Q: The target is a SiaC family regulatory phosphoprotein domain-containing protein from Alphaproteobacteria.

Target sequence: MVEHIKIMGTRSSPTVECNPETLVLHLAGESYPENTFDFYKPIAAWLESVLDQDDDDRPVTLNVELAYLNTGSIKSMMDMLDRLDEAHEDGRVVKVIWLCDPDNERIIELAEELLEDVSLPYQIITD

Starting minibinder sequence: SEKEKKYEFGRRVLKIARRRLPQLTNTGDYVAYFEWIGDEFSYRTSAPLARIAEMQEAGDPLEDILAYADEQMKIVLGDAEELNIADYNQ

A: Every structure and binding outcome here is predicted by computation, not measured.

Q: The first round changes the binder's I16, which rests against target M78, E113 and L114. Is this binder improved by I to N at position 16?

A: It appears not; predicted binding worsens, and the starting design remains the incumbent. The variant cannot be placed reliably on the target, so its contacts are unknown. A polar amide probably suits the greasy methionine and leucine poorly.

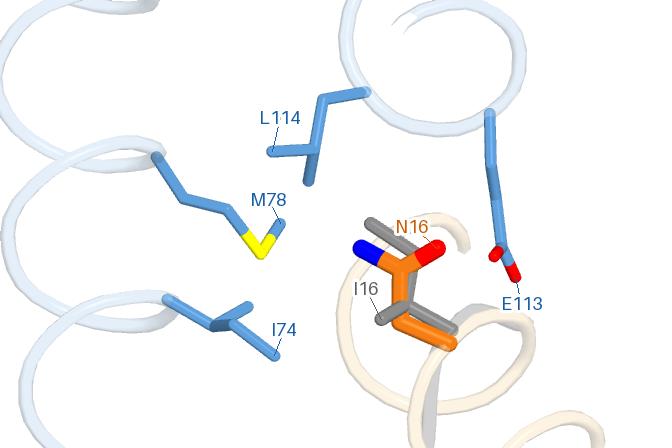
I to N at position 16, overlaid on the earlier design's pose, with the old side chain gray, the new one orange, and target I74, M78, E113 and L114 blue. Dashes in these pictures mark polar contacts in a single prediction; the text counts only contacts that most of the models share.

Q: Binder F9, in the first helix, lies against target M78 and D82. How would binding shift with F to R at position 9?

A: It would probably strengthen greatly, and this variant becomes the incumbent. R9 keeps the M78 contact and forms salt bridges with target D79 and D82, which seem to outweigh the nearby positive charge of target K75. Elsewhere, binder R12 gains a salt bridge to D82, and binder D29 gains hydrogen bonds to target T71.

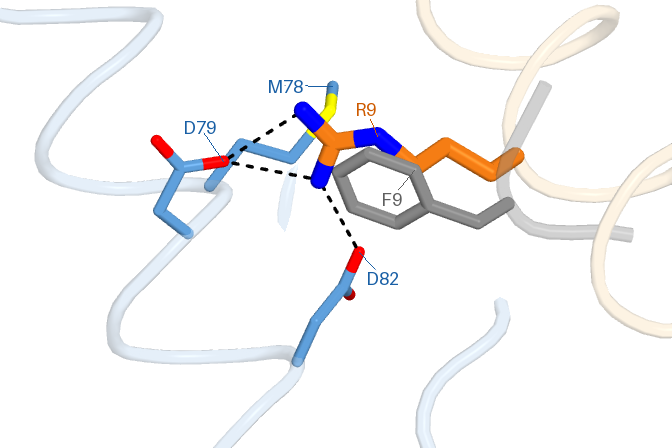
F to R at position 9, with target M78, D79 and D82.

Q: In the second helix, binder Y33 touches target T71. Is the interaction likely to be reinforced by Y to L at position 33?

A: Yes, likely reinforced by a wide margin, so L33 is carried forward with R9. Leucine touches the same threonine, so the contacts alone do not explain the gain. A smaller nonpolar side chain may fit there more comfortably than a bulky ring.

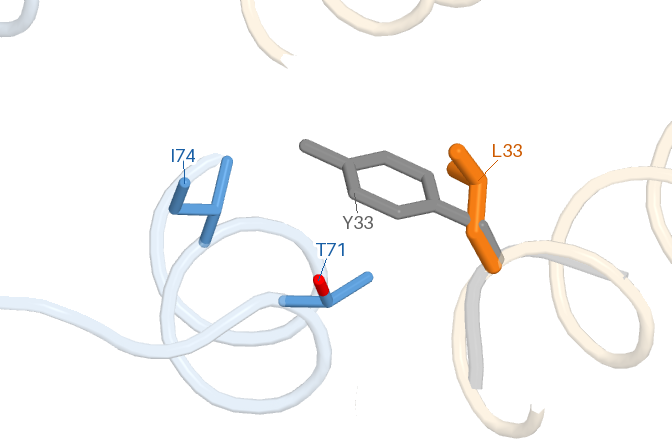
Y to L at position 33, with target T71 and I74.

Q: In this incumbent, I16 sits against target M78 and L114. Predict the direction in which I to N at position 16 now shifts affinity.

A: Downward; affinity likely drops sharply, and I16 stays. Again no trustworthy bound arrangement emerges. R9 and L33 apparently cannot make up for losing a hydrophobic side chain here.

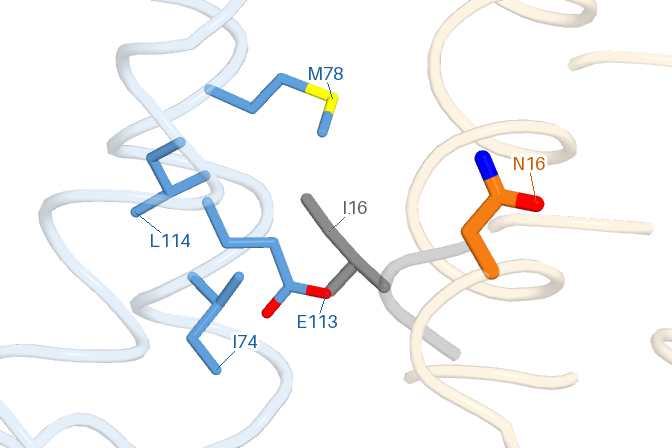
I to N at position 16, overlaid on the earlier design's pose, with target I74, M78, E113 and L114.

Q: Binder A32, in the second helix, also touches target T71. Tell me plainly whether A to L at position 32 helps or harms binding.

A: It harms predicted binding, so alanine stays. Leucine still meets T71, and the contacts show no clear cause. There may be too little room for a larger side chain.

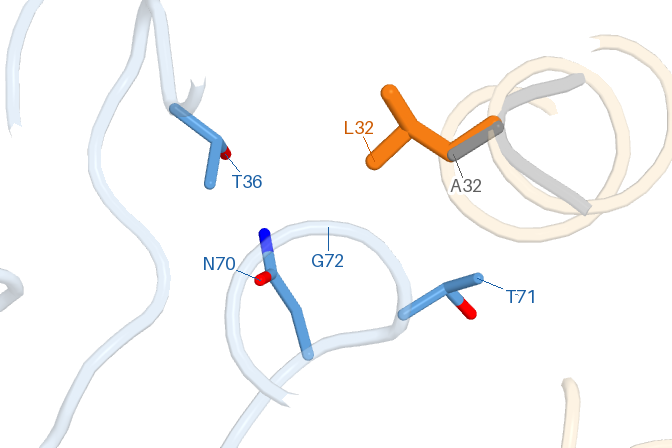
A to L at position 32, with target T36, N70, T71 and G72.

Q: Binder R9 lies near target K75, touches M78 and pairs with D79 and D82. Is the binder improved by R to E at position 9?

A: It appears not; modelled binding becomes much worse, and the incumbent holds. Glutamate loses the salt bridges and puts a negative charge beside D82, while binder R12 loses contact with target D117. Attraction to this acidic patch has probably turned into repulsion.

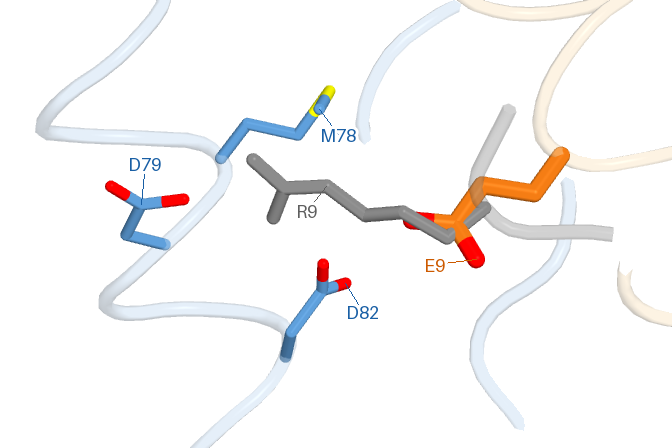
R to E at position 9, with target M78, D79 and D82.

Q: Further along the first helix, binder Q23 leans on target R106. How would binding shift with Q to W at position 23?

A: It would likely weaken a great deal, so Q23 is kept. Tryptophan also leans on R106, leaving the loss unexplained by contacts. Its large ring may be hard to accommodate.

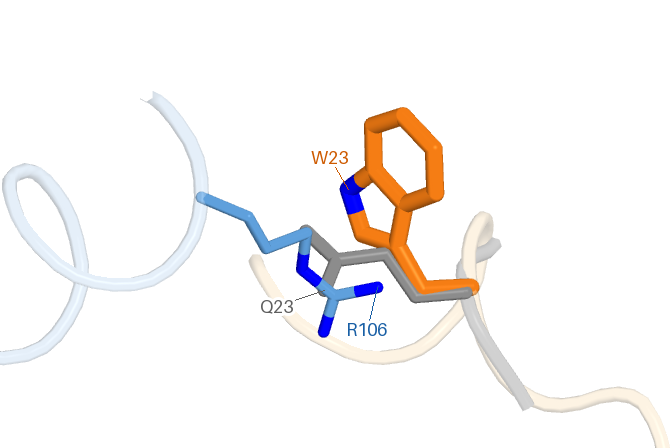
Q to W at position 23, with target R106.

Q: Binder R19, in the first helix, rests on target E113 and forms a salt bridge with it. Is the interaction likely to be reinforced by R to E at position 19?

A: No, likely undermined badly, and the mutation is dropped. E19 places its negative charge close to that of E113, so repulsion is the probable cause.

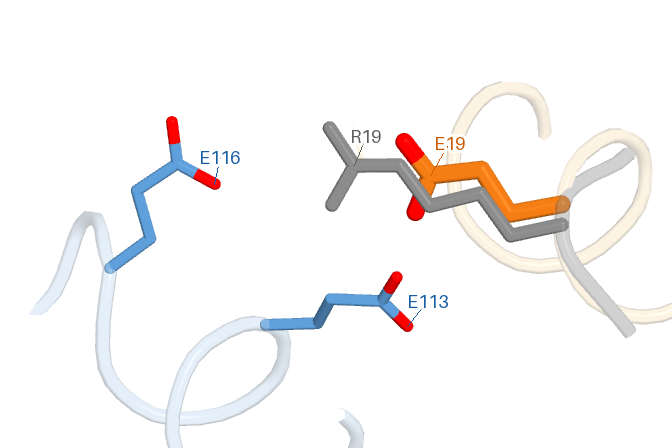
R to E at position 19, with target E113 and E116.

Q: Binder D29, in the second helix, hydrogen-bonds to target Y68 and T71, with backbone atoms on both sides taking part at T71. Which way do you predict D to Q at position 29 shifts affinity?

A: Downward; affinity likely falls steeply, so D29 remains. Glutamine makes no lasting contact with the target. Binder L33 loses target T71, and binder R12 loses target D117, which now has the like-charged binder E8 nearby. Binder W36 gains contact with T71, and binder R20 bonds to the backbone of target L69. The short aspartate probably sets up hydrogen bonds that a longer, neutral side chain cannot reproduce.

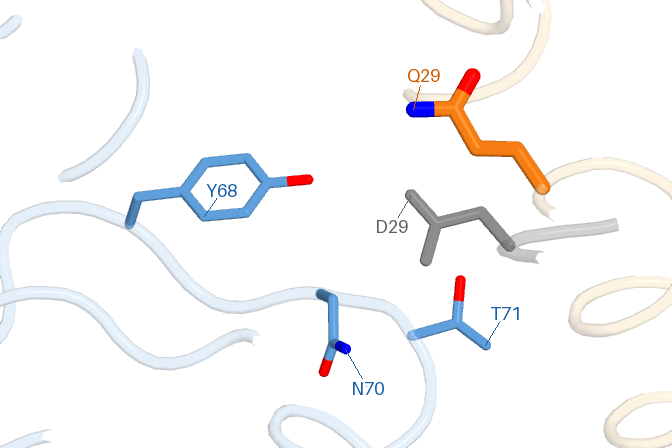
D to Q at position 29, with target Y68, N70 and T71.

Q: Return to binder R9, which touches target M78 and bridges to D79 and D82. Does R to Q at position 9 help or harm binding?

A: It is predicted to harm it severely, and the incumbent stands. Glutamine only grazes M78 and D82. Binder K15 gains contact with target E113, but the backbone of binder D29 loses its bond to target T71. Since a neutral replacement also fares badly, the positive charge itself probably matters.

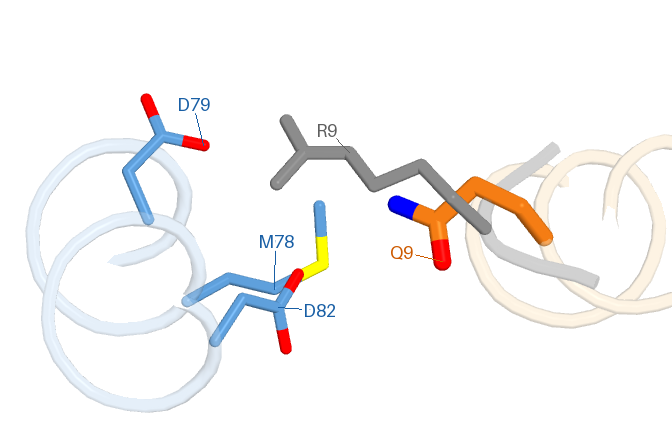
R to Q at position 9, with target M78, D79 and D82.

Q: Binder R19 still lies against target E113 in a salt bridge. Is the binder improved by R to F at position 19?

A: It appears not; predicted binding hardly changes, so R19 stays. Phenylalanine gives up the salt bridge but spreads across target E109, L110 and E113. That broader packing plausibly makes up for the lost charge pair.

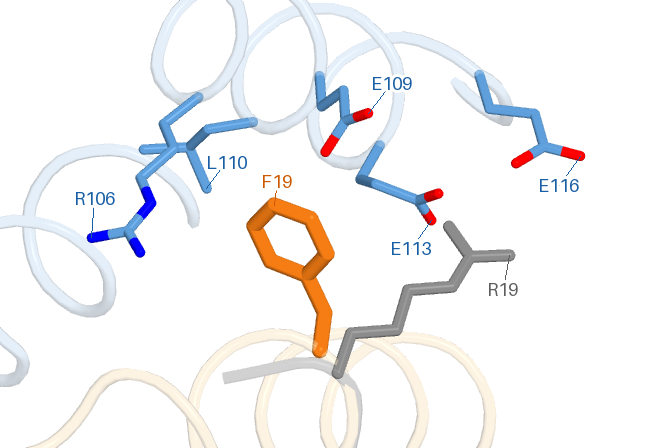
R to F at position 19, with target R106, E109, L110, E113 and E116.

Q: Next door, binder R20 contacts target I74. How would binding shift with R to I at position 20?

A: It would probably strengthen, and I20 joins R9 and L33 in the incumbent. Isoleucine keeps the I74 contact and is presumably a better partner for that nonpolar residue than charged arginine. Binder K15 also gains contact with target E113, and binder R19 a salt bridge to target E109, which may contribute.

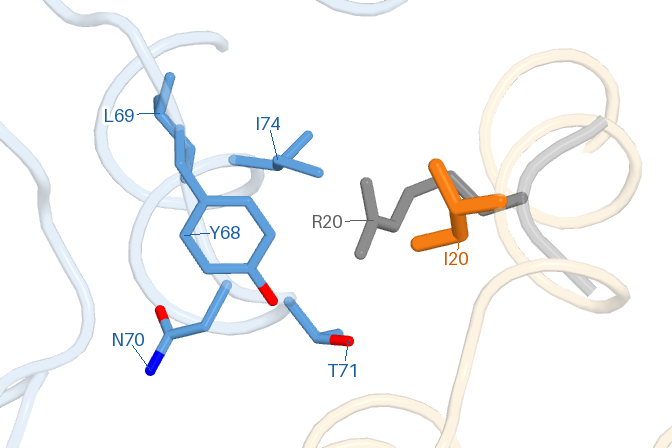
R to I at position 20, with target Y68, L69, N70, T71 and I74.

Q: Binder L33 sits on target T71. Is the interaction likely to be reinforced by L to R at position 33?

A: No, likely undermined heavily, so leucine is retained. Arginine scarcely reaches T71, which binder W36 now touches. Binder I16 trades target M78 for I74, binder R12 loses its hydrogen bond to the backbone of target L114, and binder R19 loses its salt bridge to target E113. A long, charged residue here seems to unsettle both helices.

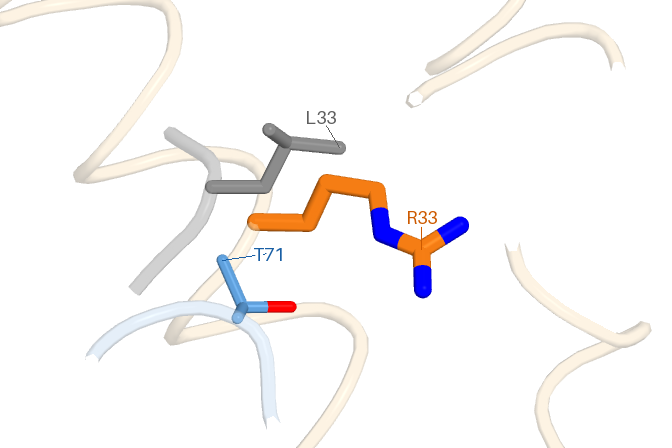
L to R at position 33, with target T71.

Q: Binder R9 retains its contact with target M78 and its salt bridges to D79 and D82. Predict the direction in which R to L at position 9 shifts affinity.

A: Downward; affinity likely drops, and R9 is kept. Leucine merely brushes M78 and D82. Binder K5 also loses its salt bridge to target E89, and binder I16 its contact with target E113. A hydrophobic side chain apparently cannot replace the charge pairing here.

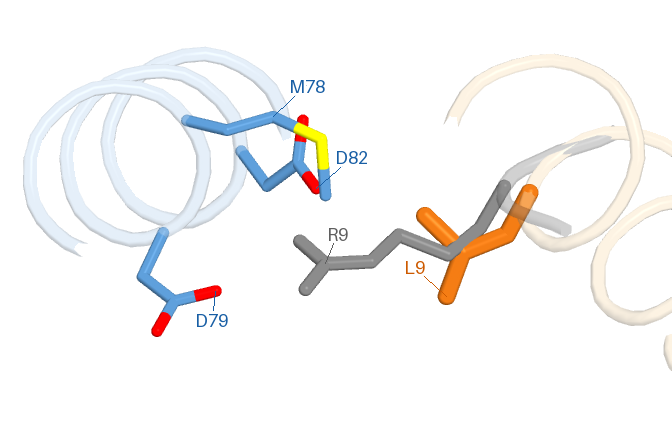
R to L at position 9, with target M78, D79 and D82.

Q: Binder I16 nestles against target M78, E113 and L114. Tell me plainly whether I to M at position 16 helps or harms binding.

A: Neither, really, in the prediction, so the incumbent stays. Methionine keeps those partners and adds target I74 and L110. However, binder R12 and V13 lose M78, and R12 loses its bond to the L114 backbone. The gains and losses may cancel.

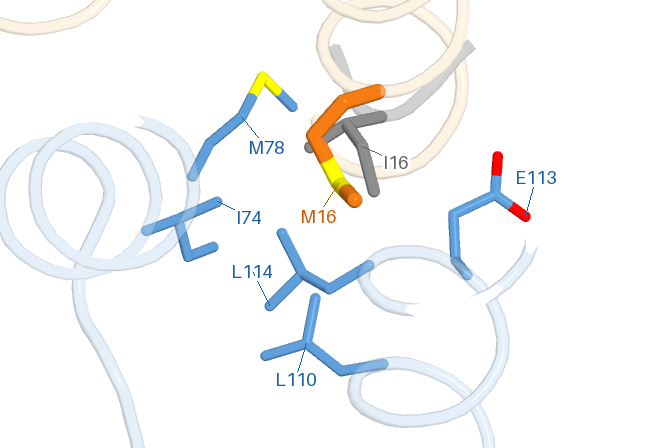
I to M at position 16, with target I74, M78, L110, E113 and L114.

Q: With binder I16 still against target M78, E113 and L114, is the binder improved by I to V at position 16?

A: It appears not; expected binding is about the same, and isoleucine remains. Valine holds M78 and E113 but no longer reaches L114, while binder R19 settles against target E109. Taken with methionine and asparagine, this suggests that nonpolar character matters more here than exact size.

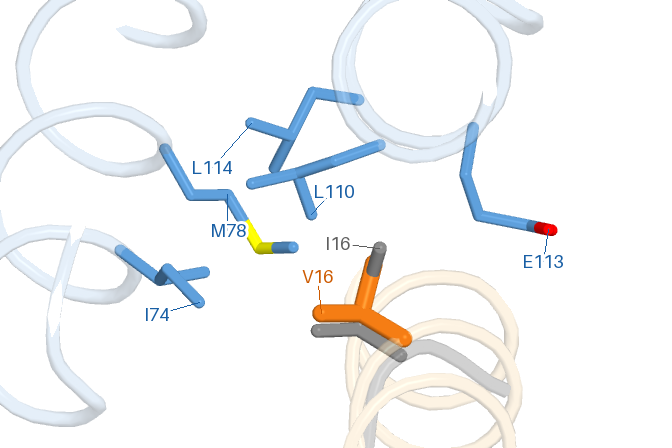
I to V at position 16, with target I74, M78, L110, E113 and L114.

Q: Which design ranks best overall?

A: The one combining F to R at position 9, R to I at position 20 and Y to L at position 33. It is predicted to bind far better than the start, and its interface is modelled with confidence.

Its sequence: SEKEKKYERGRRVLKIARRILPQLTNTGDYVALFEWIGDEFSYRTSAPLARIAEMQEAGDPLEDILAYADEQMKIVLGDAEELNIADYNQ

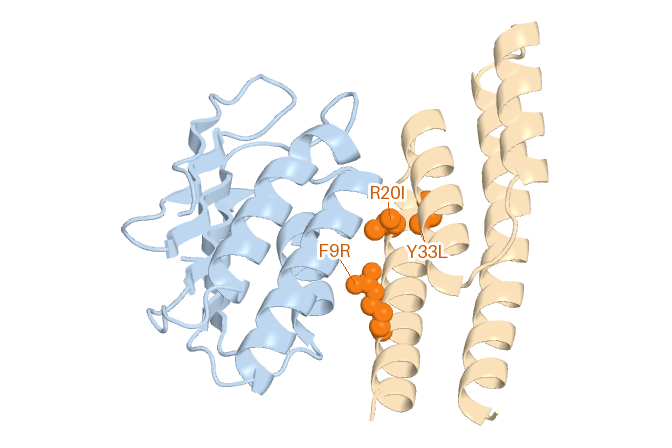
The whole final complex, with the target pale blue, the binder pale orange and the side chains that differ from the start as orange spheres.

Q: What does this target want from a binder?

A: The predictions favor a nonpolar center flanked by positive charges. Binder V13, I16, I20 and W36 cover the target patch formed by I74, M78 and L114. Position 16 accepts isoleucine, methionine or valine, and position 20 does better with isoleucine than arginine.

Around that center, binder position 9 favors arginine, which pairs with target D79 and D82. Binder K5, R12, K15 and R19 meet the target's acids too, although phenylalanine serves about equally at 19. The roles of binder K5, R12, V13, K15 and W36 rest on modelled contacts alone, since no round changes them.

Near target T71, the predictions favor a compact set on the binder's second helix: a hydrogen-bonding aspartate at 29, a small alanine at 32 and an aliphatic leucine at 33.

They argue against acidic residues at binder positions 9 and 19, neutral replacements at 9, asparagine at 16, tryptophan at 23, glutamine at 29, leucine at 32, and tyrosine or arginine at 33.